Reading a minibinder's interface with FlgD

A phenylalanine stands out in this site on the bacterial basal-body rod modification protein FlgD: it is a large aromatic residue on a short strand, in a site otherwise made mostly of helices and loops. The binder is a 66-residue miniprotein with a sheet and a helix. Nothing here is measured in a lab; the structures are predicted, and each outcome is a computed judgment of the interface.

Target sequence: MELPRTGTNTVQNPAGALNAPANDAASLKNEFMTLMIAQIKNQDPTKPLNSAEYISQLAQFSQVESLEGMRKNQSNQMIMMENLGIVQSASLIGKNAMVPVSELQLDNEAVDGKIYLENAVEALDLDIVDAQGQVVHTIQLGAQGVGDIRFTVDPQAFGLTAGKYELKAKATVGENTLVAPTYIKAPIEKIHFSSASGMMMAEMGHGVGVISVLNISEVS

Starting binder: MFDERRDFSYEIDIVKDGDFYIFYAYIEKDGRVRVFKFEYPSDAEIDDLFPLLVRLVYAAIELFER

In silico complex, binder last:
């Protein structure tokens, strides 16, 4: 009521810079958060959150909020970096990766892998060892050069029942027999992030368990 | 240096179920844990999720302070 001619508010300030109140982004954030929080607290398993609606609403005001967030919330830059890593790691789920393991859980599906050789060898044998310590199958790979040597463990072709097995790659040069590193291709089934450790972990299939995302390779 | 330490922690699990990524966010403060679940279409641009996830984490923290 300070302006006797407040009717001139019919003409917006010509600069246009005054058409946005100082807490427009904060007001929209509070309304969006209140709605989302009510949805989350109910946690109805038959009506999951519709992320498309929340994405659309958030996109409309996020440009303003992100600029204000950068000015006010420098202490929150770590959360932004963590969430960027989380989003990038989500794209790994459903893909396969080579993991350095000697144990796997077999079922009916074939499992691909590799053996790494630092040197050429005169004979390379991959022993498949059951839970009782018995070699139940050997893949004879013969003489091999330096590098990656691919193999497939096929339970149906090898007559292997479902269960845990250990792979032992035995490389022979002259009188010496050495165990070479083995890798298996396993699906990435789950991503886990902990803010306490700052670690991004992948839960792998084929009984491999949990490994750091930093230790996976050959994503496909 | 103390100013970098937050008074909450969170863990996020991501799985894929059919046509969706399923996010479980577990936010802990003062011995209390709140769980948030949301879905994101697996065929959508995953990079568009980043600002939304940041907002979800902050919204959940503000809930604890109420």
């Amino acid at each position: 009521m300070e302006l006797p001619r407040t009717g001139t508010n019919t003409v917006q300030n010509p600069a246009g810079a005054l058409n946005a109140p100082a807490n427009d982004a904060a007001s929209l954030k509070n309304e969006f958060m209140t709605l989302m929080i009510a949805q989350i607290k109910n946690q109805d398993p038959t009506k999951p959150l519709n992320s498309a609606e929340y994405i659309s609403q958030l996109a409309q005001f996020s440009q303003v909020e992100s600029l204000e967030g950068m000015r006010k919330n420098q202490s929150n830059q770590m959360i932004m970096m963590e969430n960027l890593g989380i989003v990038q790691s989500a794209s790994l789920i459903g893909k396969n990766a080579m993991v350095p393991v000697s144990e796997l859980q077999l079922d009916n599906e074939a499992v691909d892998g590799k053996i790494y050789l630092e040197n050429a060898v005169e004979a390379l044998d991959l022993d498949i060892v059951d839970a009782q310590g018995q070699v139940v199958h050997t893949i004879q790979l013969g003489a091999q050069g330096v590098g990656d040597i691919r193999f497939t463990v096929d339970p149906q072709a090898f007559g292997l029942t479902a269960g845990k097995y250990e792979l032992k790659a035995k490389a022979t040069v002259g009188e010496n027999t050495l165990v070479a590193p083995t890798y298996i291709k396993a699906p990435i089934e789950k991503i886990h992030f902990s803010s306490a450790s700052g670690m991004m972990m992948a839960e792998m299939g084929h009984g491999v368990g949990v490994i750091s995302v930093l230790n996976i390779s050959e994503v496909s | 240096m103390f100013d970098e330490r937050r008074d909450f922690s969170y863990e996020i699990d991501i799985v894929k179920d059919g046509d969706f990524y399923i996010f479980y966010a577990y936010i802990e403060k003062d011995g209390r844990v709140r769980v948030f679940k949301f879905e994101y279409p697996s065929d959508a641009e995953i990079d568009d999720l980043f600002p939304l996830l940041v907002r979800l984490v902050y919204a959940a923290i503000e809930l604890f302070e109420r």

That phenylalanine is the target's Phe193. The binder's first strand pairs with its strand, while the binder's helix lies against target residues 76 to 87. Each trial alters the running best, initially the starting binder. Changed residues always belong to the binder.

The first trial makes three helix changes: Phe50 to Tyr, Val54 to Pro and Val57 to Ala. Phe50 rests on target Met80, Asn83, Leu84 and Val87, Val54 on Met80 and Asn83, and Val57 only grazes the target. Introduced into this binder, the set is a predicted setback for binding. No reliable placement emerges. Proline disrupts helices, making it a plausible culprit, though no change is tested alone.

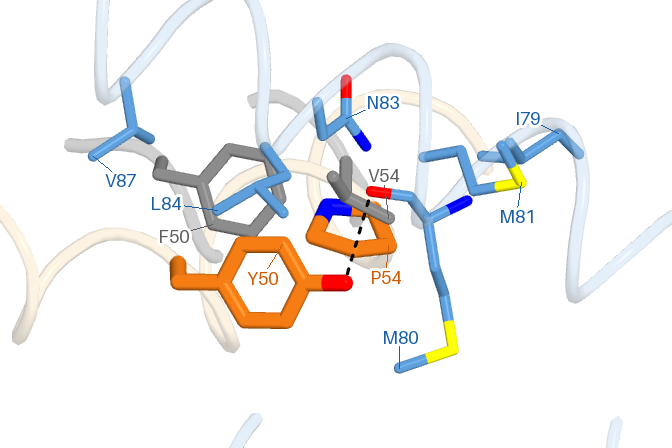
Phe50 to Tyr and Val54 to Pro near target Met80, Asn83, Leu84 and Val87, with old side chains gray, new ones orange and target residues blue. These views use one predicted model apiece and draw its polar contacts as dashes; the description keeps to bonds found in a majority of the models.

Next come Tyr10 to Glu, Asp13 to Leu and Glu39 to Ser, all in the sheet. Tyr10 hydrogen-bonds to target Glu82 and Asn83 and lies against Phe193, Asp13 forms a salt bridge with target Lys190, and Glu39's backbone bonds to target Ser51. The combination seems to hurt predicted binding. The complex becomes uncertain, perhaps because it loses a charge pair and brings a negative charge toward Glu82.

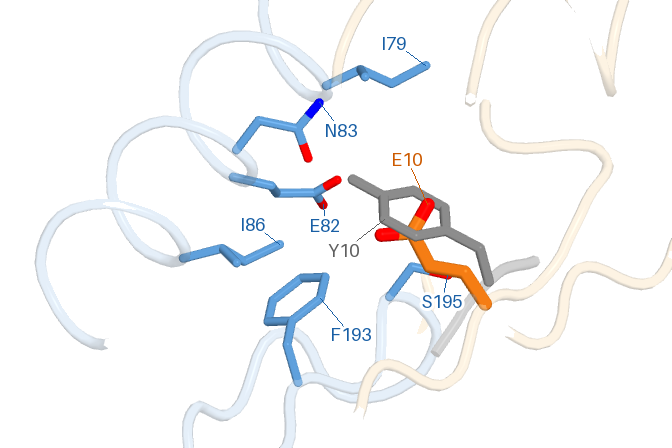
Tyr10 to Glu, overlaid on the earlier pose, with target Glu82, Asn83 and Phe193.

The third trial combines Ile12 to Met, Leu53 to Lys and Tyr58 to Gln. Strand residue Ile12 and helix residue Leu53 both touch target Ile86, while Tyr58 meets target Asn76 and Ile79. Probably, these leave the binder holding the target far less tightly, the prediction says. The model finds no convincing arrangement. Burying lysine's charge beside Ile86 could be costly.

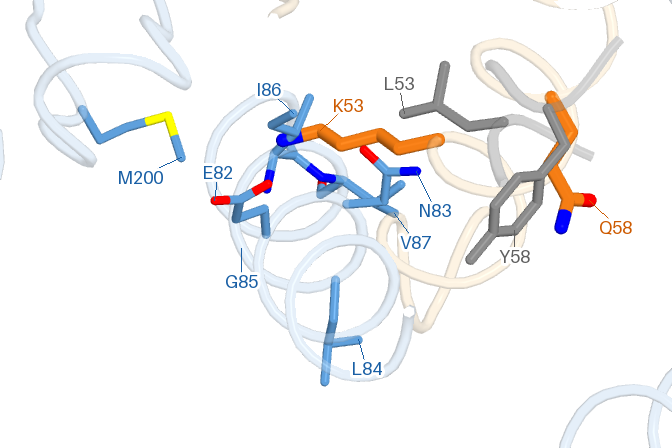
Tyr58 to Gln and Leu53 to Lys, overlaid on the earlier pose, with target Asn83, Ile86 and Val87.

Glu11 to Gln, Phe38 to Ala and Leu49 to Val follow. Glu11 lies against target His192 and Ser194, Leu49 touches target Val87 from the helix, and Phe38, in the sheet, has no lasting contact. In this binder, they are a setback for predicted binding. With no dependable pose, the cause is unclear, although shrinking two hydrophobic residues might loosen the binder's own fold.

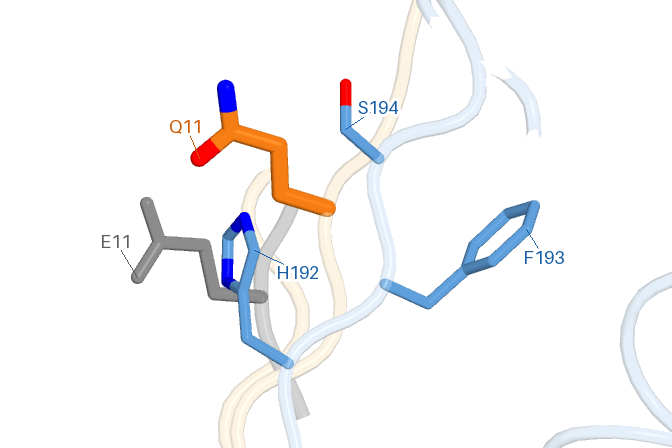
Glu11 to Gln beside target His192, Phe193 and Ser194.

The fifth trial brings Ile12 to Tyr, Ile14 to Trp and Val57 to Thr. Ile12 touches target Ile86, its strand neighbor Ile14 sits against target Ala90, Ile93 and Ile191, and Val57 is marginal. These seem to hurt modelled binding badly. The binder has no settled position, possibly because two large rings cannot fit where the strands pair.

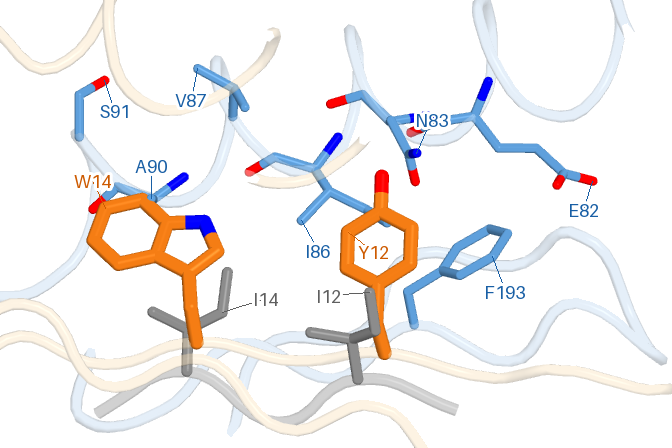
Ile14 to Trp and Ile12 to Tyr, overlaid on the earlier pose, with target Ile86, Ala90 and Phe193.

Back on the helix are Leu53 to Gly, Leu56 to Ile and Tyr58 to Leu. Leu53 contacts target Asn83 and Ile86, Leu56 brushes target Met36, and Tyr58 bonds to the backbone of target Asn76. The binder probably holds on about as tightly in the model, and the running best stays. The pose shifts: Gly53 hardly reaches the target, Ile56 makes no stable contact, and the binder's Leu58 meets the target's Leu58. New packing elsewhere, including Tyr10 on target Ile79, may offset the losses.

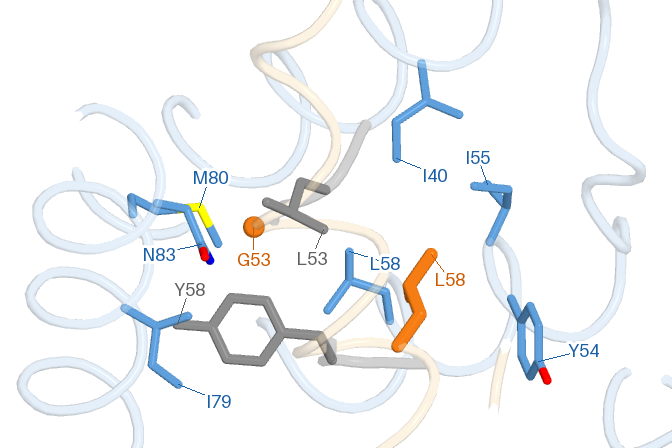
Tyr58 to Leu and Leu53 to Gly, with the old binder overlaid on the new pose, near target Leu58, Ile79 and Asn83.

The seventh trial tries Phe50 to Val, Leu52 to Phe and Val54 to Phe. Phe50 covers the target patch from Met80 to Val87, Val54 shares Met80 and Asn83, and Leu52 faces target Ile55 and Leu58. Introduced together, they are a large improvement in predicted binding and become the running best. Val50 keeps the same partners. Phe52 reaches target Met36, Leu49, Ser51, Tyr54 and Ile55, and Phe54 reaches target Met70, Asn76, Ile79 and Met80. Glu39 also gains backbone pairing with target Leu49. The rings likely fill hydrophobic space that smaller residues leave open, but the credit belongs to the set.

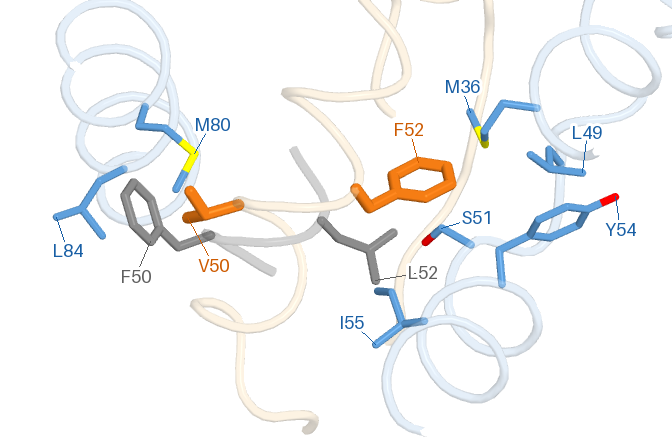
Leu52 to Phe and Phe50 to Val among target Met36, Tyr54, Ile55, Met80 and Leu84.

That design now receives Glu11 to Val, Val50 to Thr and Ala59 to Lys. Glu11 touches target His192 and Ser194, Val50 the Met80 patch, and Ala59, on the helix, target Met36. The trio seems to hurt predicted binding severely. In a shifted pose, Val11 retains only Ser194, Thr50 only Leu84, and Lys59 meets target Ala17. A hydroxyl and a charge probably suit these greasy surfaces poorly.

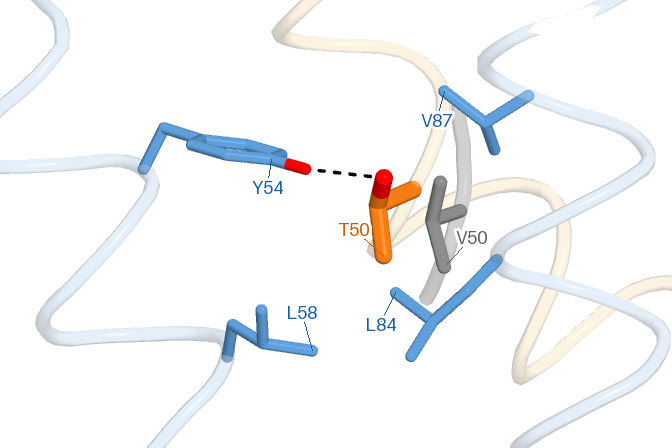
Val50 to Thr, with the old binder overlaid on the new pose, near target Leu84 and Val87.

The ninth trial makes Glu4 to Asp, Arg6 to Met and Leu49 to Glu. In the opening loop, Glu4 has no regular partner, while Arg6 touches target Ile79 and pairs with Glu82. Leu49 contacts target Ile55 and Val87. Probably, the changes leave modelled binding much weaker. The binder moves, and none of the new residues keeps a contact. Losing a salt bridge and putting charge on a hydrophobic face could both contribute.

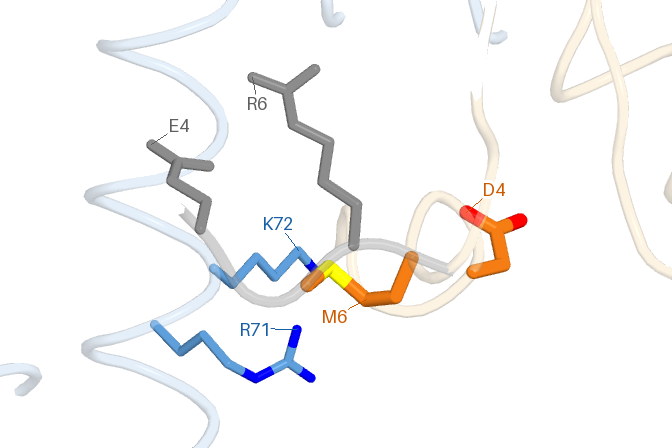
Arg6 to Met and Glu4 to Asp, with the old binder overlaid on the new pose, near target Arg71 and Lys72.

Phe8 to Tyr, Phe38 to Ile and Glu39 to Asp come next. Loop residue Phe8 touches target Ile79, Phe38 now rests on target Leu49 and Ser51, and Glu39 pairs with their backbone. In this binder, the set is a predicted setback. The pose changes, Tyr8 loses contact, Ile38 meets target Ile55, and Asp39 merely skims target Ala52. Aspartate's poor fit to strands may help explain the lost pairing.

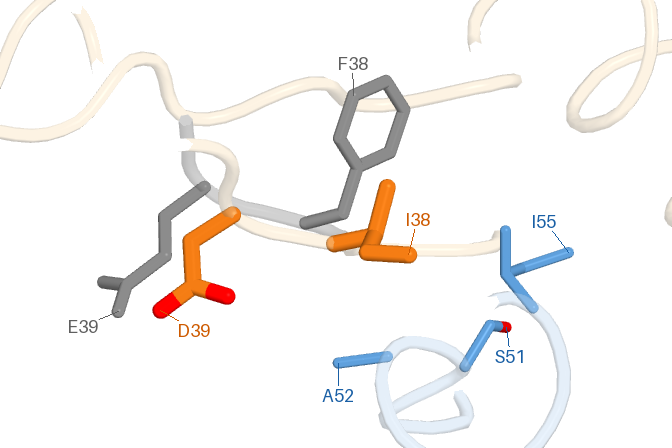
Glu39 to Asp and Phe38 to Ile, with the old binder overlaid on the new pose, near target Ser51, Ala52 and Ile55.

The eleventh trial is Phe2 to Val, Tyr10 to Asn and Leu53 to Thr. Phe2 touches target Met78 from the loop, Tyr10 links target Glu82, Asn83 and Phe193, and Leu53 meets target Asn83 and Ile86. These seem to do great harm to predicted binding. No trustworthy pose remains. Since the earlier design tolerates glycine at 53, suspicion leans toward losing Tyr10's ring and reach.

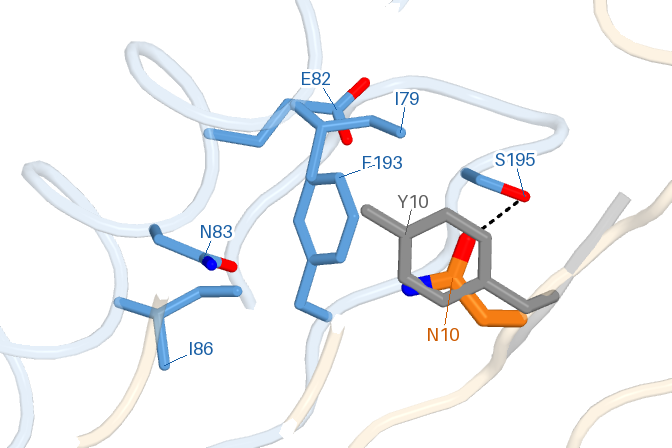
Tyr10 to Asn with target Glu82, Asn83 and Phe193.

Then come Ile12 to Leu, Arg55 to Met and Tyr58 to Gln. Ile12 touches target Ile86. On the helix, Arg55 contacts target Phe32, Met33, Leu58 and Ser66, and Tyr58 bonds to target Asn76. The binder is expected to bind about as tightly, so the running best stands. Leu12 adds packing on target Phe193, Met55 lies on target Lys29, Met33, Met36 and Leu58, and Gln58 preserves the Asn76 bond. Each seems able to do much of its predecessor's job.

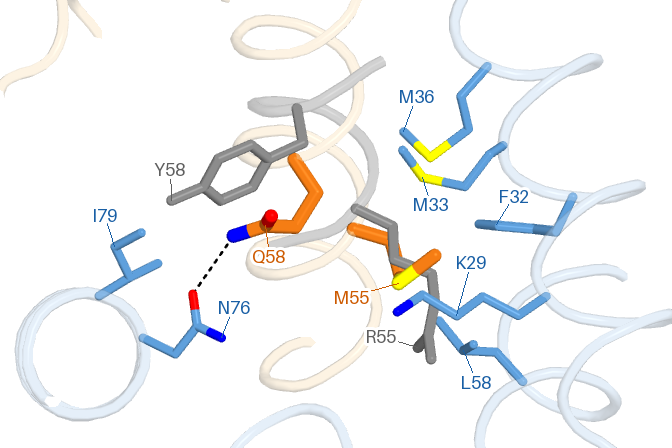
Arg55 to Met and Tyr58 to Gln with target Met33, Met36, Leu58 and Asn76.

The thirteenth trial joins Glu4 to Asp, Glu11 to Val and Phe23 to Trp. Glu4 is free, Glu11 lies on target His192 and Ser194, and Phe23, on the second strand, grazes target Ala90. Together they are a large setback for computed binding. The pose slides, Asp4 nears target Glu82, Val11 again loses His192, and Trp23 makes only glancing contact. Charge repulsion and a crowding ring are both possible causes.

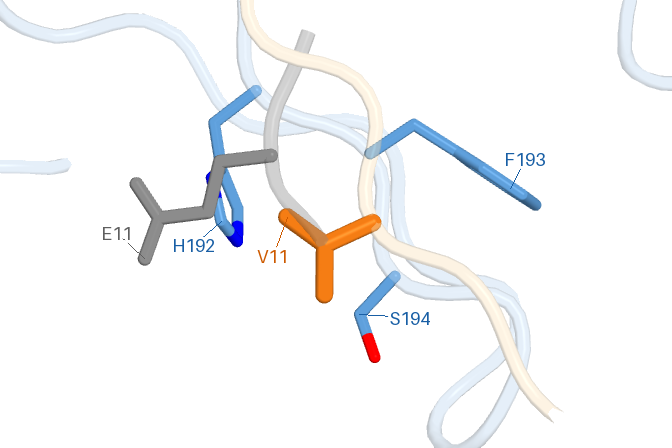
Glu11 to Val beside target His192, Phe193 and Ser194.

Now consider Arg6 to Val, Val15 to Tyr and Phe36 to Thr. Arg6 pairs with target Glu82. In the sheet, Val15 touches target Lys190, and Phe36 covers target Ile40, Gln43 and Leu49. The group seems to hurt predicted binding. Thr36 keeps Ile40 and bonds to Gln43, and Tyr15 stays on Lys190, but Val6 touches nothing and Asp13 loses its Lys190 salt bridge. The missing charge pairs probably outweigh the new bond.

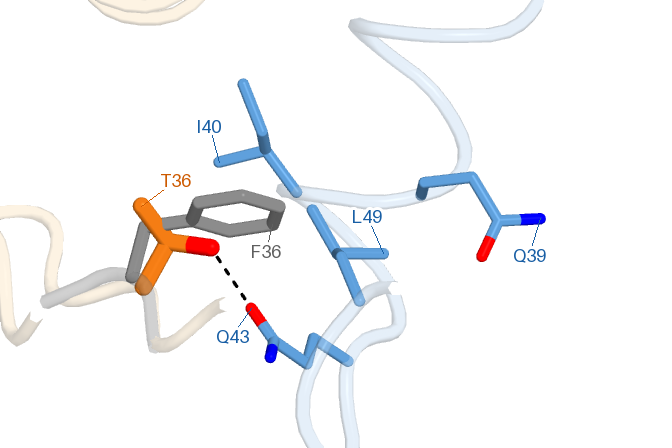
Phe36 to Thr with target Ile40, Gln43 and Leu49.

The fifteenth trial makes Ile12 to Val, Tyr24 to Trp and Phe64 to Ile. Ile12 touches target Ile86 and pairs with Phe193's backbone, while Tyr24 in the sheet and Phe64 on the helix have no persistent target contact. Probably, these leave the binder binding more tightly in the prediction, and they join the running best. Val12 keeps both interactions, and Trp24 and Ile64 remain off the interface. The contacts do not explain the gain, which might come from the binder's internal packing.

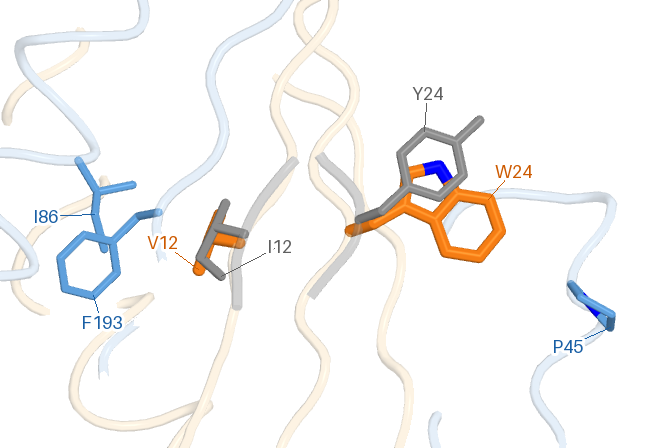
Ile12 to Val and Tyr24 to Trp with target Pro45, Ile86 and Phe193.

On that design go Glu11 to Leu, Leu49 to Met and Arg66 to Glu. Glu11 touches target His192 and Ser194, Leu49 target Ile55 and Val87, and the terminal Arg66 sits near the like-charged target Lys41. Introduced here, they are a predicted setback. Yet Leu11 and Met49 keep those partners, and Glu66 forms a salt bridge with Lys41. The contacts offer no explanation, though every trial replacing Glu11 has fared worse.

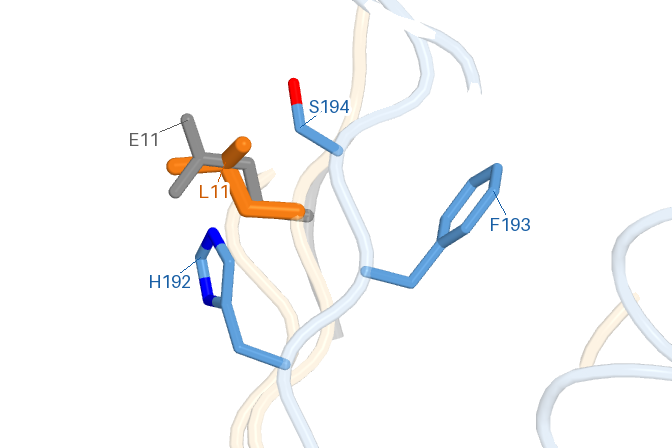
Glu11 to Leu beside target His192, Phe193 and Ser194.

Arg6 to Val, Glu39 to His and Val50 to Met follow. Arg6 pairs with target Glu82, Glu39 touches target Pro48 and bonds to Leu49's backbone, and Val50 sits on the Met80 patch. These seem to hurt predicted binding greatly. Val6 loses the salt bridge, His39 trades the backbone pairing for a bond to target Ser51, and Met50 retains only target Asn83 and Leu84. Weakening several anchors at once is the likely reason.

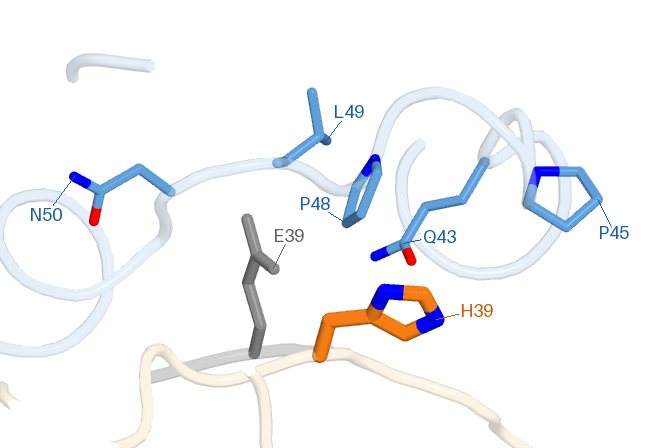
Glu39 to His with target Pro48, Leu49 and Asn50.

The best design overall comes from the fifteenth trial and carries Val12, Trp24, Val50, Phe52, Phe54 and Ile64. Its modelled interface is confident, and its predicted binding is far better than the starting binder's.

Final binder: MFDERRDFSYEVDIVKDGDFYIFWAYIEKDGRVRVFKFEYPSDAEIDDLVPFLFRLVYAAIELIER

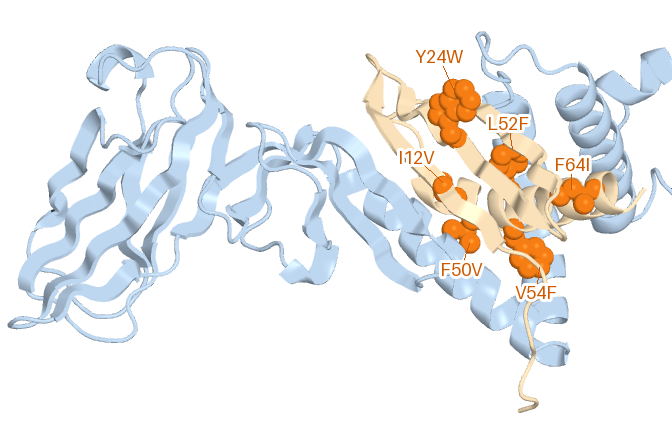
The final complex, with the target pale blue, the binder pale orange and side chains that differ from the start as orange spheres.

The predictions favor a binder that pairs a strand with the target's Phe193 strand and lays a hydrophobic helix face on the target's helices. Because changes come in groups, preferences at single positions remain inferences. Along the strand, they favor Tyr10 reaching target Glu82 and Asn83, glutamate at 11, a modest branched aliphatic residue at 12, and isoleucine at 14. Arg6 and Asp13 supply charges opposite to target Glu82 and Lys190, and Glu39 adds backbone pairing with target Leu49.

On the helix, they favor leucine at 49, compact valine at 50 against target Leu84 and Val87, and phenylalanines at 52 and 54 against target Met36, Ile55, Ile79 and Met80. Positions 55 and 58 appear more forgiving. They disfavor large rings at 12 and 14, proline in the helix, polar or charged groups at 49 and 50, and giving up Arg6 or Tyr10.